# Designing a nanobody against a bacterial HIT domain protein

The target is a bacterial protein containing a HIT (histidine triad) domain. Its site for this nanobody is mostly loop, with an adjoining stretch of helix.

Target sequence: MSPLDPRLGADTLSLGTVYGSRLLLMNNALLPWFILVPDTPHIELFELPAAQQSALLTAVNALSELLKTDLAAQKINVATIGNVVAQLHVHVVGRREDDFCWPGVVWGWGTQQRRAYAPDEATRIAAVVRTRLGTAFEPL

Starting nanobody (VHH): QLQLVESGGGLVQAGGSLRLSCTASGSTFIMGWFRQGPGKEREFVAYINSVTGRIYYADSVKGRFTISRDNAKNTLYLQMNSLKSEDTAVYYCAAQENVYSETVVWGKGTRVTVSS

All structures and binding effects described here come from computation, and none is measured in a laboratory. Numbering is sequential along each chain and follows no antibody scheme. Each mutant is compared with the parent sequence, meaning the best design up to that point, and all substitutions are in the binder.

## 1. Ile30Ser + Tyr56Asn

What happens when smaller, polar residues replace an isoleucine in CDR1 and a tyrosine just past CDR2?

Prediction: Predicted affinity falls sharply. In the parent sequence, Ile30 rests against target Cys101 and Trp109, while Tyr56 only grazes target Gln113. The mutant cannot be placed reliably on the target. Loss of the nonpolar packing at position 30 is a plausible cause, although this pair alone cannot separate the substitutions.

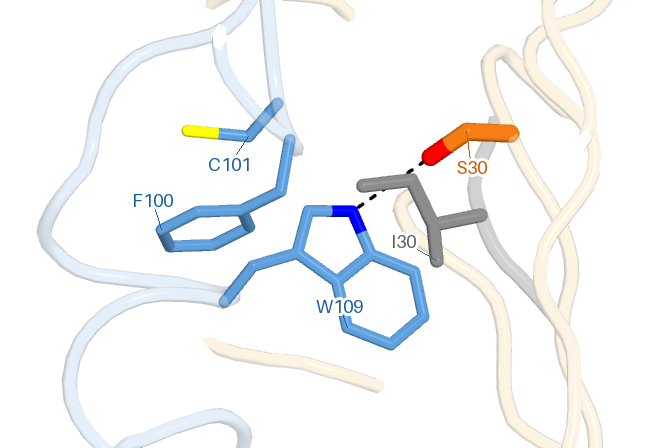
Ile30Ser beside target Phe100, Cys101 and Trp109, with the old side chain gray, the new one orange and target residues blue. Throughout, dashed lines are the polar contacts of just the one model drawn; only those that persist from model to model count as bonds in the text.

## 2. Met31Ile + Val51Ile

How does the binder fare with isoleucine both just after CDR1 and within CDR2?

Prediction: The pair lowers predicted affinity. Position 31 still brushes target Trp109, position 51 still lies against target Pro103, and binder Tyr56 gains a hydrogen bond to the backbone of target Asp99. These contacts do not explain the decline.

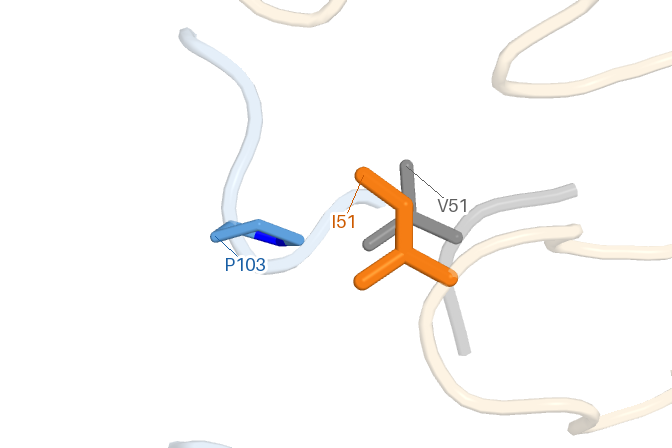
Val51Ile next to target Pro103.

## 3. Phe29Tyr + Thr103Asp

What follows from adding a hydroxyl to a CDR1 ring and a negative charge to CDR3?

Prediction: Predicted affinity falls. Phe29 covers target Pro103 and Gly104, whereas Tyr29 keeps the glycine contact, leaves the proline and hydrogen-bonds to the backbone of target Cys101. Binder position 103 loses its faint touch on target Gly108, which binder Val104 now meets. The new bond may not repay the lost proline packing, or the charge may be unfavorable.

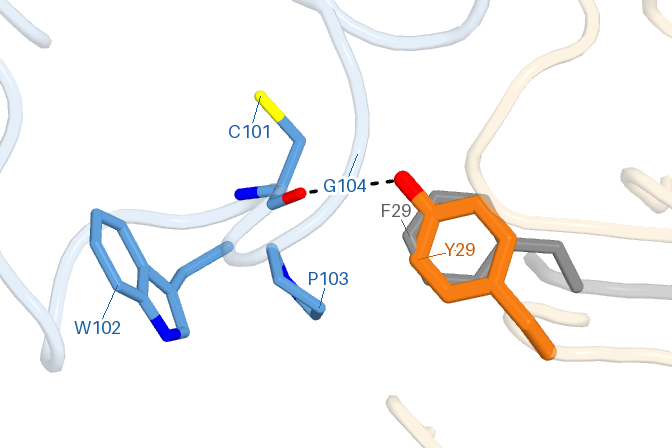
Phe29Tyr with target Cys101, Trp102, Pro103 and Gly104.

## 4. Ala94Phe

What does an aromatic ring do in place of the alanine at the base of CDR3?

Prediction: There is a large fall in predicted affinity. The methyl group of Ala94 already touches target Trp109, and with phenylalanine no dependable binding arrangement emerges. The likely reason is that a ring has no room so close to the tryptophan.

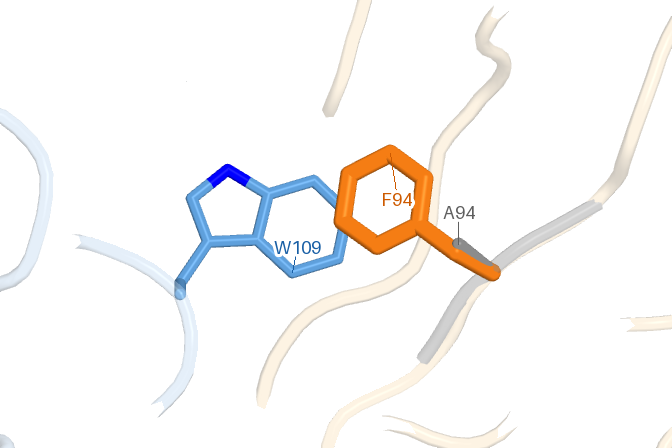
Ala94Phe laid onto the parent sequence's pose, beside target Trp109.

## 5. Ser101Leu

How does exchanging a small, polar CDR3 residue for leucine affect the design?

Prediction: Predicted affinity drops steeply. Ser101 makes only glancing contact with target Val105 and Gly108, yet the mutant has no trustworthy modelled position. Such light contacts do not account for the effect, so serine may matter to the shape of the binder's loop.

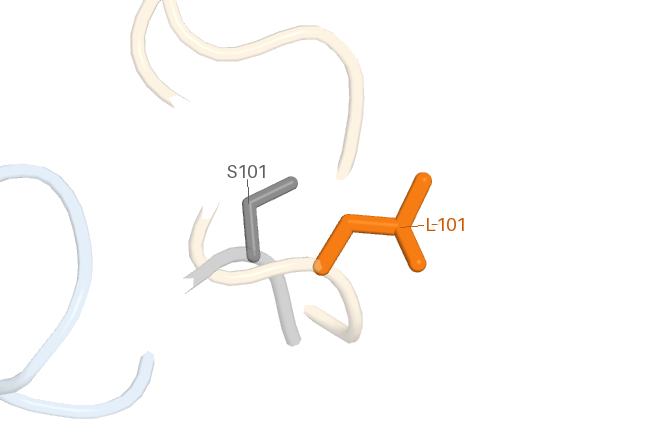
Ser101Leu, with no target residue near enough to be drawn.

## 6. Tyr56Asn

What happens when the substitution at position 56 from mutant 1 is made alone?

Prediction: Predicted affinity rises, and this mutant becomes the parent sequence. Tyr56 skims target Gln113, while Asn56 has no lasting target contact. Elsewhere, binder Phe29 gains packing with target Cys101, and binder Val104 with target Gly108, so the benefit may come indirectly from how the nanobody sits. The result also points to Ile30Ser as the damaging part of mutant 1.

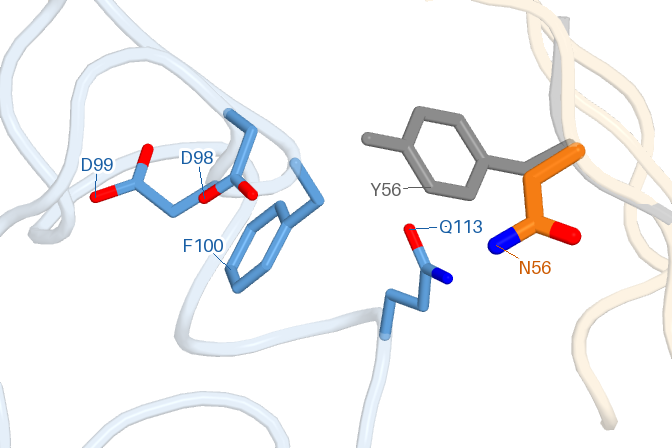
Tyr56Asn with target Asp98, Asp99, Phe100 and Gln113.

## 7. Phe29Ile + Asn49Phe

What if CDR1 gives up an aromatic ring while CDR2 receives one?

Prediction: This combination sends predicted affinity far down. In the parent sequence, Phe29 spreads across the target loop from Cys101 to Gly104, and Asn49 hydrogen-bonds to the backbone of target Trp102. The mutant yields no convincing complex. Isoleucine lacks the flat ring face and a phenylalanine side chain cannot make that bond, so either change could be responsible.

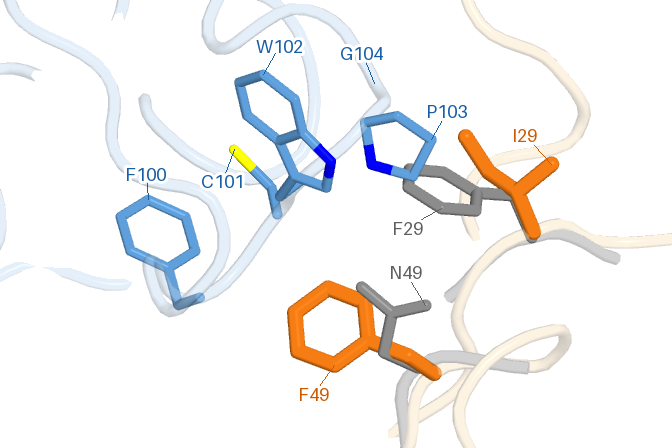
Phe29Ile + Asn49Phe laid onto the parent sequence's pose, with target Phe100 through Gly104.

## 8. Asn49Asp + Thr52Gly

How does the design respond to an aspartate and a glycine in CDR2?

Prediction: Predicted affinity falls a long way. Position 49 exchanges its bond to the backbone of target Trp102 for contact with target Pro103, and Gly52 loses threonine's packing against that tryptophan. Binder Phe29 also leaves target Cys101, Trp102 and Gly104, and new contacts from binder Tyr47 and Arg54 evidently do not compensate. Charged aspartate cannot donate a side-chain hydrogen bond as asparagine can, and glycine adds flexibility, so both may unsettle the fit.

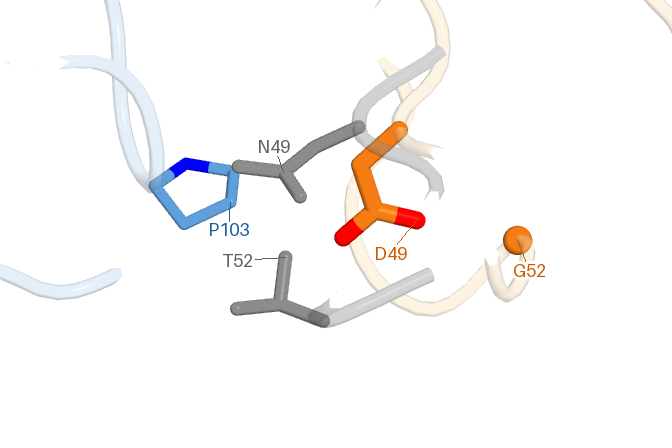
Asn49Asp + Thr52Gly near target Pro103, with the old binder laid onto the new pose.

## 9. Val51Ile + Gln96Asp

What results from pairing isoleucine at position 51 with a shorter, acidic residue in CDR3?

Prediction: Predicted affinity goes up, and both substitutions are carried forward. Ile51 meets target Pro103 just as valine does. Asp96 retains the hydrogen bond to the backbone of target Trp109 and nestles against target Gly108 and Trp109. Binder Arg42 gains a hydrogen bond to target Gln112, and the backbones of binder Ser101 and target Gly108 pair up.

In exchange, binder Phe29 loses contact with target Trp102, and binder Val104 with target Trp109. The shorter side chain may draw CDR3 toward the helix, but neither substitution is tested alone.

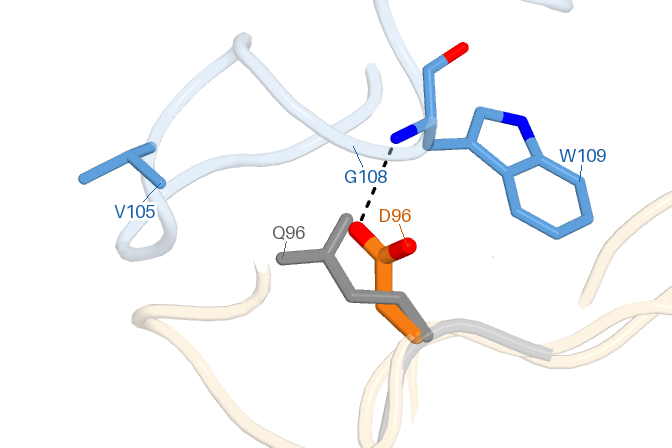
Gln96Asp with target Val105, Gly108 and Trp109.

## 10. Gly32Tyr + Ser101His

What happens when rings replace two small residues, one in the framework and one in CDR3?

Prediction: A steep fall in predicted affinity follows. In the parent sequence, Gly32 lies just within reach of target Trp109, and Ser101 shares a backbone hydrogen bond with target Gly108. The mutant's placement is too uncertain to read contacts from. Crowding near the tryptophan and distortion of CDR3 are both possible.

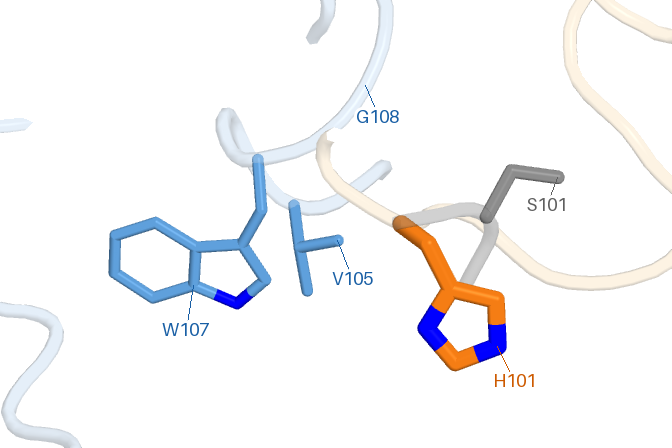
Ser101His laid onto the parent sequence's pose, with target Val105, Trp107 and Gly108.

## 11. Tyr47Ser + Glu102Ile

What is the effect of trimming a tyrosine beside CDR2 while making a charged CDR3 residue nonpolar?

Prediction: Predicted affinity rises, so the pair joins the parent sequence. Tyr47 contacts target Phe100, Trp109 and Gln113, of which Ser47 keeps only Trp109. Ile102, like the glutamate before it, leans on target Trp107. Binder Val104 regains target Trp109, and binder Arg54 trades its bond to the backbone of target Asp98 for packing there. A hydrocarbon side chain plausibly suits the tryptophan ring better than a charged one, though the serine may also contribute.

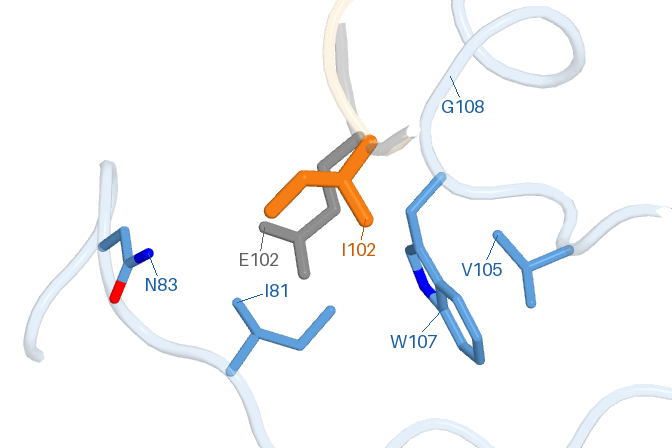
Glu102Ile with target Ile81, Asn83, Val105, Trp107 and Gly108.

## 12. Ile30Leu + Ser101Arg

How do an isomer of isoleucine in CDR1 and a long, positive side chain in CDR3 fare together?

Prediction: Together they reduce predicted affinity. Leu30 preserves the contacts with target Cys101 and Trp109, but Arg101 loses the backbone bond to target Gly108 and merely grazes target Val105. Binder Asp96 loses its packing with target Gly108 and its bond to target Trp109, and binder Ser47 also leaves that tryptophan. This suggests that arginine displaces CDR3, without clearing leucine of a role.

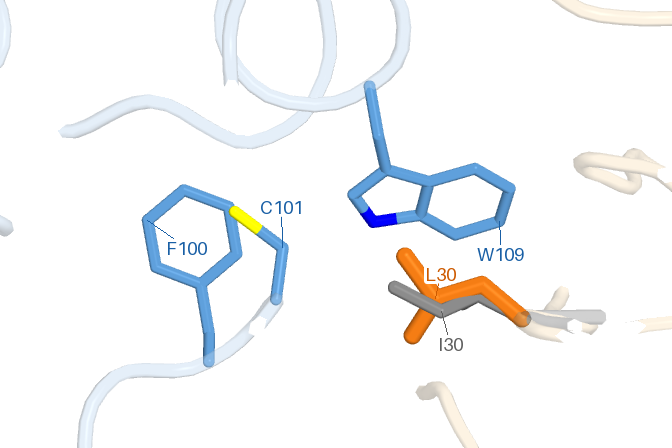
Ile30Leu beside target Phe100, Cys101 and Trp109.

## 13. Val104Ala

What comes of shortening a valine near the end of CDR3?

Prediction: Predicted affinity falls greatly. Val104 fits against target Gly108, Trp109 and Gln112, whereas alanine manages only a light touch on the glycine. With no other substitution involved, the loss probably reflects how well valine's branches fill the space beside the helix.

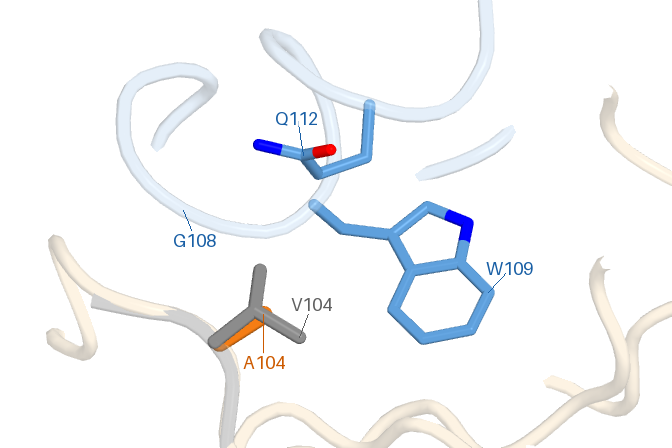
Val104Ala with target Gly108, Trp109 and Gln112.

## 14. Asp96Tyr + Ile102Trp

What do two large aromatic residues do in CDR3?

Prediction: Predicted affinity declines. Tyr96 keeps aspartate's contacts and adds hydrogen bonds to the backbone of target Val105 and Gly108. Binder Trp102 extends from target Trp107 to target Ile81 and Val105, and binder Glu41 gains a salt bridge with target Arg114.

However, binder Val99 loses its packing with target Gly104 and its backbone bond with target Val105, while binder Ser47 parts from target Trp109. The added bulk may disturb a close fit that is worth more than the new contacts.

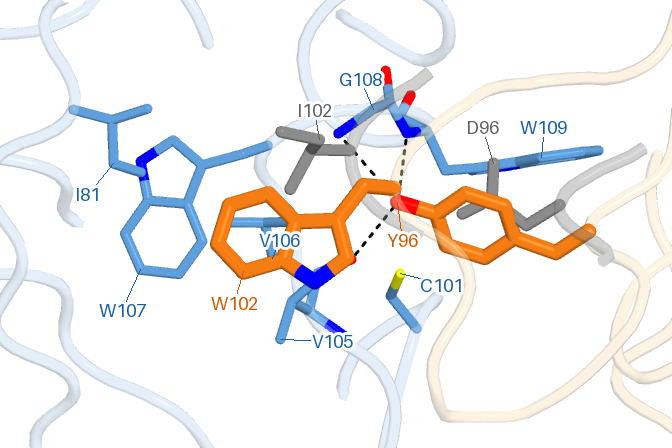
Asp96Tyr + Ile102Trp with target Ile81, Cys101 and Val105 through Trp109.

## 15. Asn56Tyr + Asp96Gln

What happens when positions 56 and 96 return to their starting residues?

Prediction: Predicted affinity is essentially unchanged, and the parent sequence is retained. Tyr56 now hydrogen-bonds to the backbone of target Asp98 and Asp99 and rests on target Phe100. Gln96 keeps the bond to target Trp109 but not aspartate's packing. Binder Ser47 and Asn49 gain hydrogen bonds, while binder Arg42, Val99 and Ser101 lose theirs. Gains and losses seem to cancel, and the value of Tyr56 may depend on its neighbors, which now include the smaller Ser47.

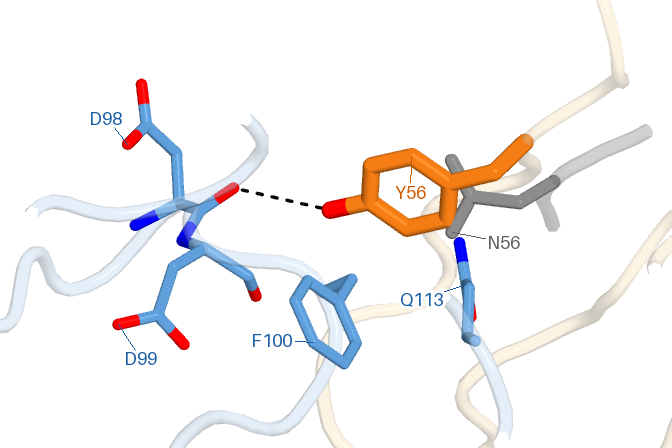
Asn56Tyr with target Asp98, Asp99, Phe100 and Gln113.

## 16. Gly32Ile

How does a branched, nonpolar side chain fare in place of the framework glycine?

Prediction: The substitution cuts predicted affinity severely. Gly32 only just meets target Trp109, and the mutant finds no reliable bound position. Together with mutant 10, this suggests that the glycine leaves room that the tryptophan or neighboring binder side chains need.

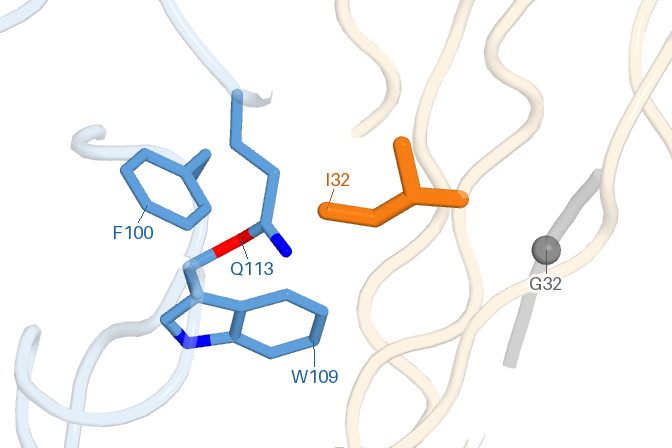
Gly32Ile with target Phe100, Trp109 and Gln113.

## 17. Val99Phe

What follows from turning a valine in the middle of CDR3 into phenylalanine?

Prediction: Predicted affinity falls. Phe99 maintains the contact with target Pro103 and the backbone bond with target Val105, but loses valine's packing against target Gly104. Binder Asp96 also slips off target Gly108. The compact valine probably follows this stretch of loop more closely.

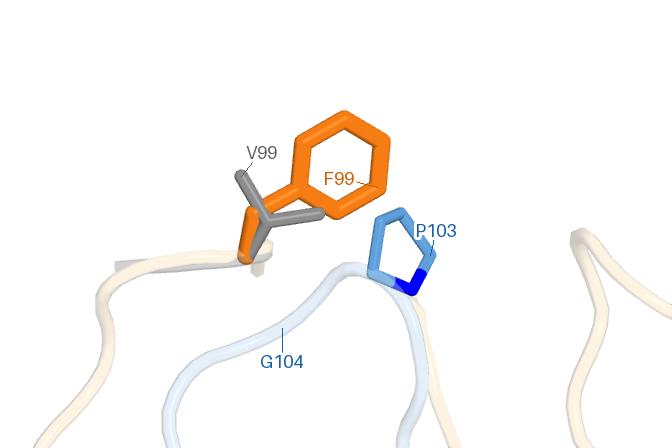
Val99Phe next to target Pro103 and Gly104.

## The resulting design

The best design is mutant 11, which differs from the start by Tyr47Ser + Val51Ile + Tyr56Asn + Gln96Asp + Glu102Ile. Its predicted affinity is far above that of the starting nanobody, and its interface is modelled with confidence.

Final sequence: QLQLVESGGGLVQAGGSLRLSCTASGSTFIMGWFRQGPGKEREFVASINSITGRINYADSVKGRFTISRDNAKNTLYLQMNSLKSEDTAVYYCAADENVYSITVVWGKGTRVTVSS

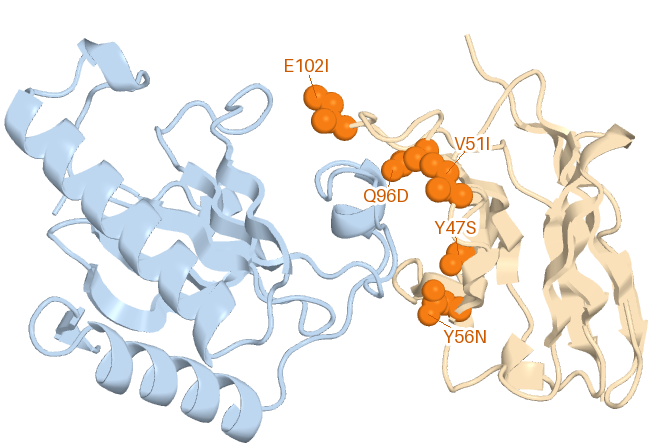
The whole final complex, with the target pale blue, the binder pale orange and side chains that differ from the start as orange spheres.

## What this target wants from a binder

The predictions favor a snug, largely nonpolar surround for target Trp109, built from binder Ile30, Phe34, Ala94 and Val104. Positions 30 and 104 do best with branched hydrophobic side chains, while 32 and 94 do best staying tiny. Nearby, binder Arg42 and Trp106 engage target Gln112.

Along the target loop, the favored binder residues are aromatic Phe29, hydrogen-bonding Asn49, and compact Thr52 and Val99. Binder Val99 and Ser101 also pair with the target's backbone. Small polar residues at 47 and 56, aspartate at 96 and isoleucine at 51 and 102 belong to the best combination, although only Asn56 shows a predicted gain alone, and reverting 56 and 96 together makes little difference.

The predictions argue against bulk at binder positions 32, 94, 99 and 101, and against trimming 30 or 104. They favor preserving the close fit of CDR3 over adding contacts with larger side chains.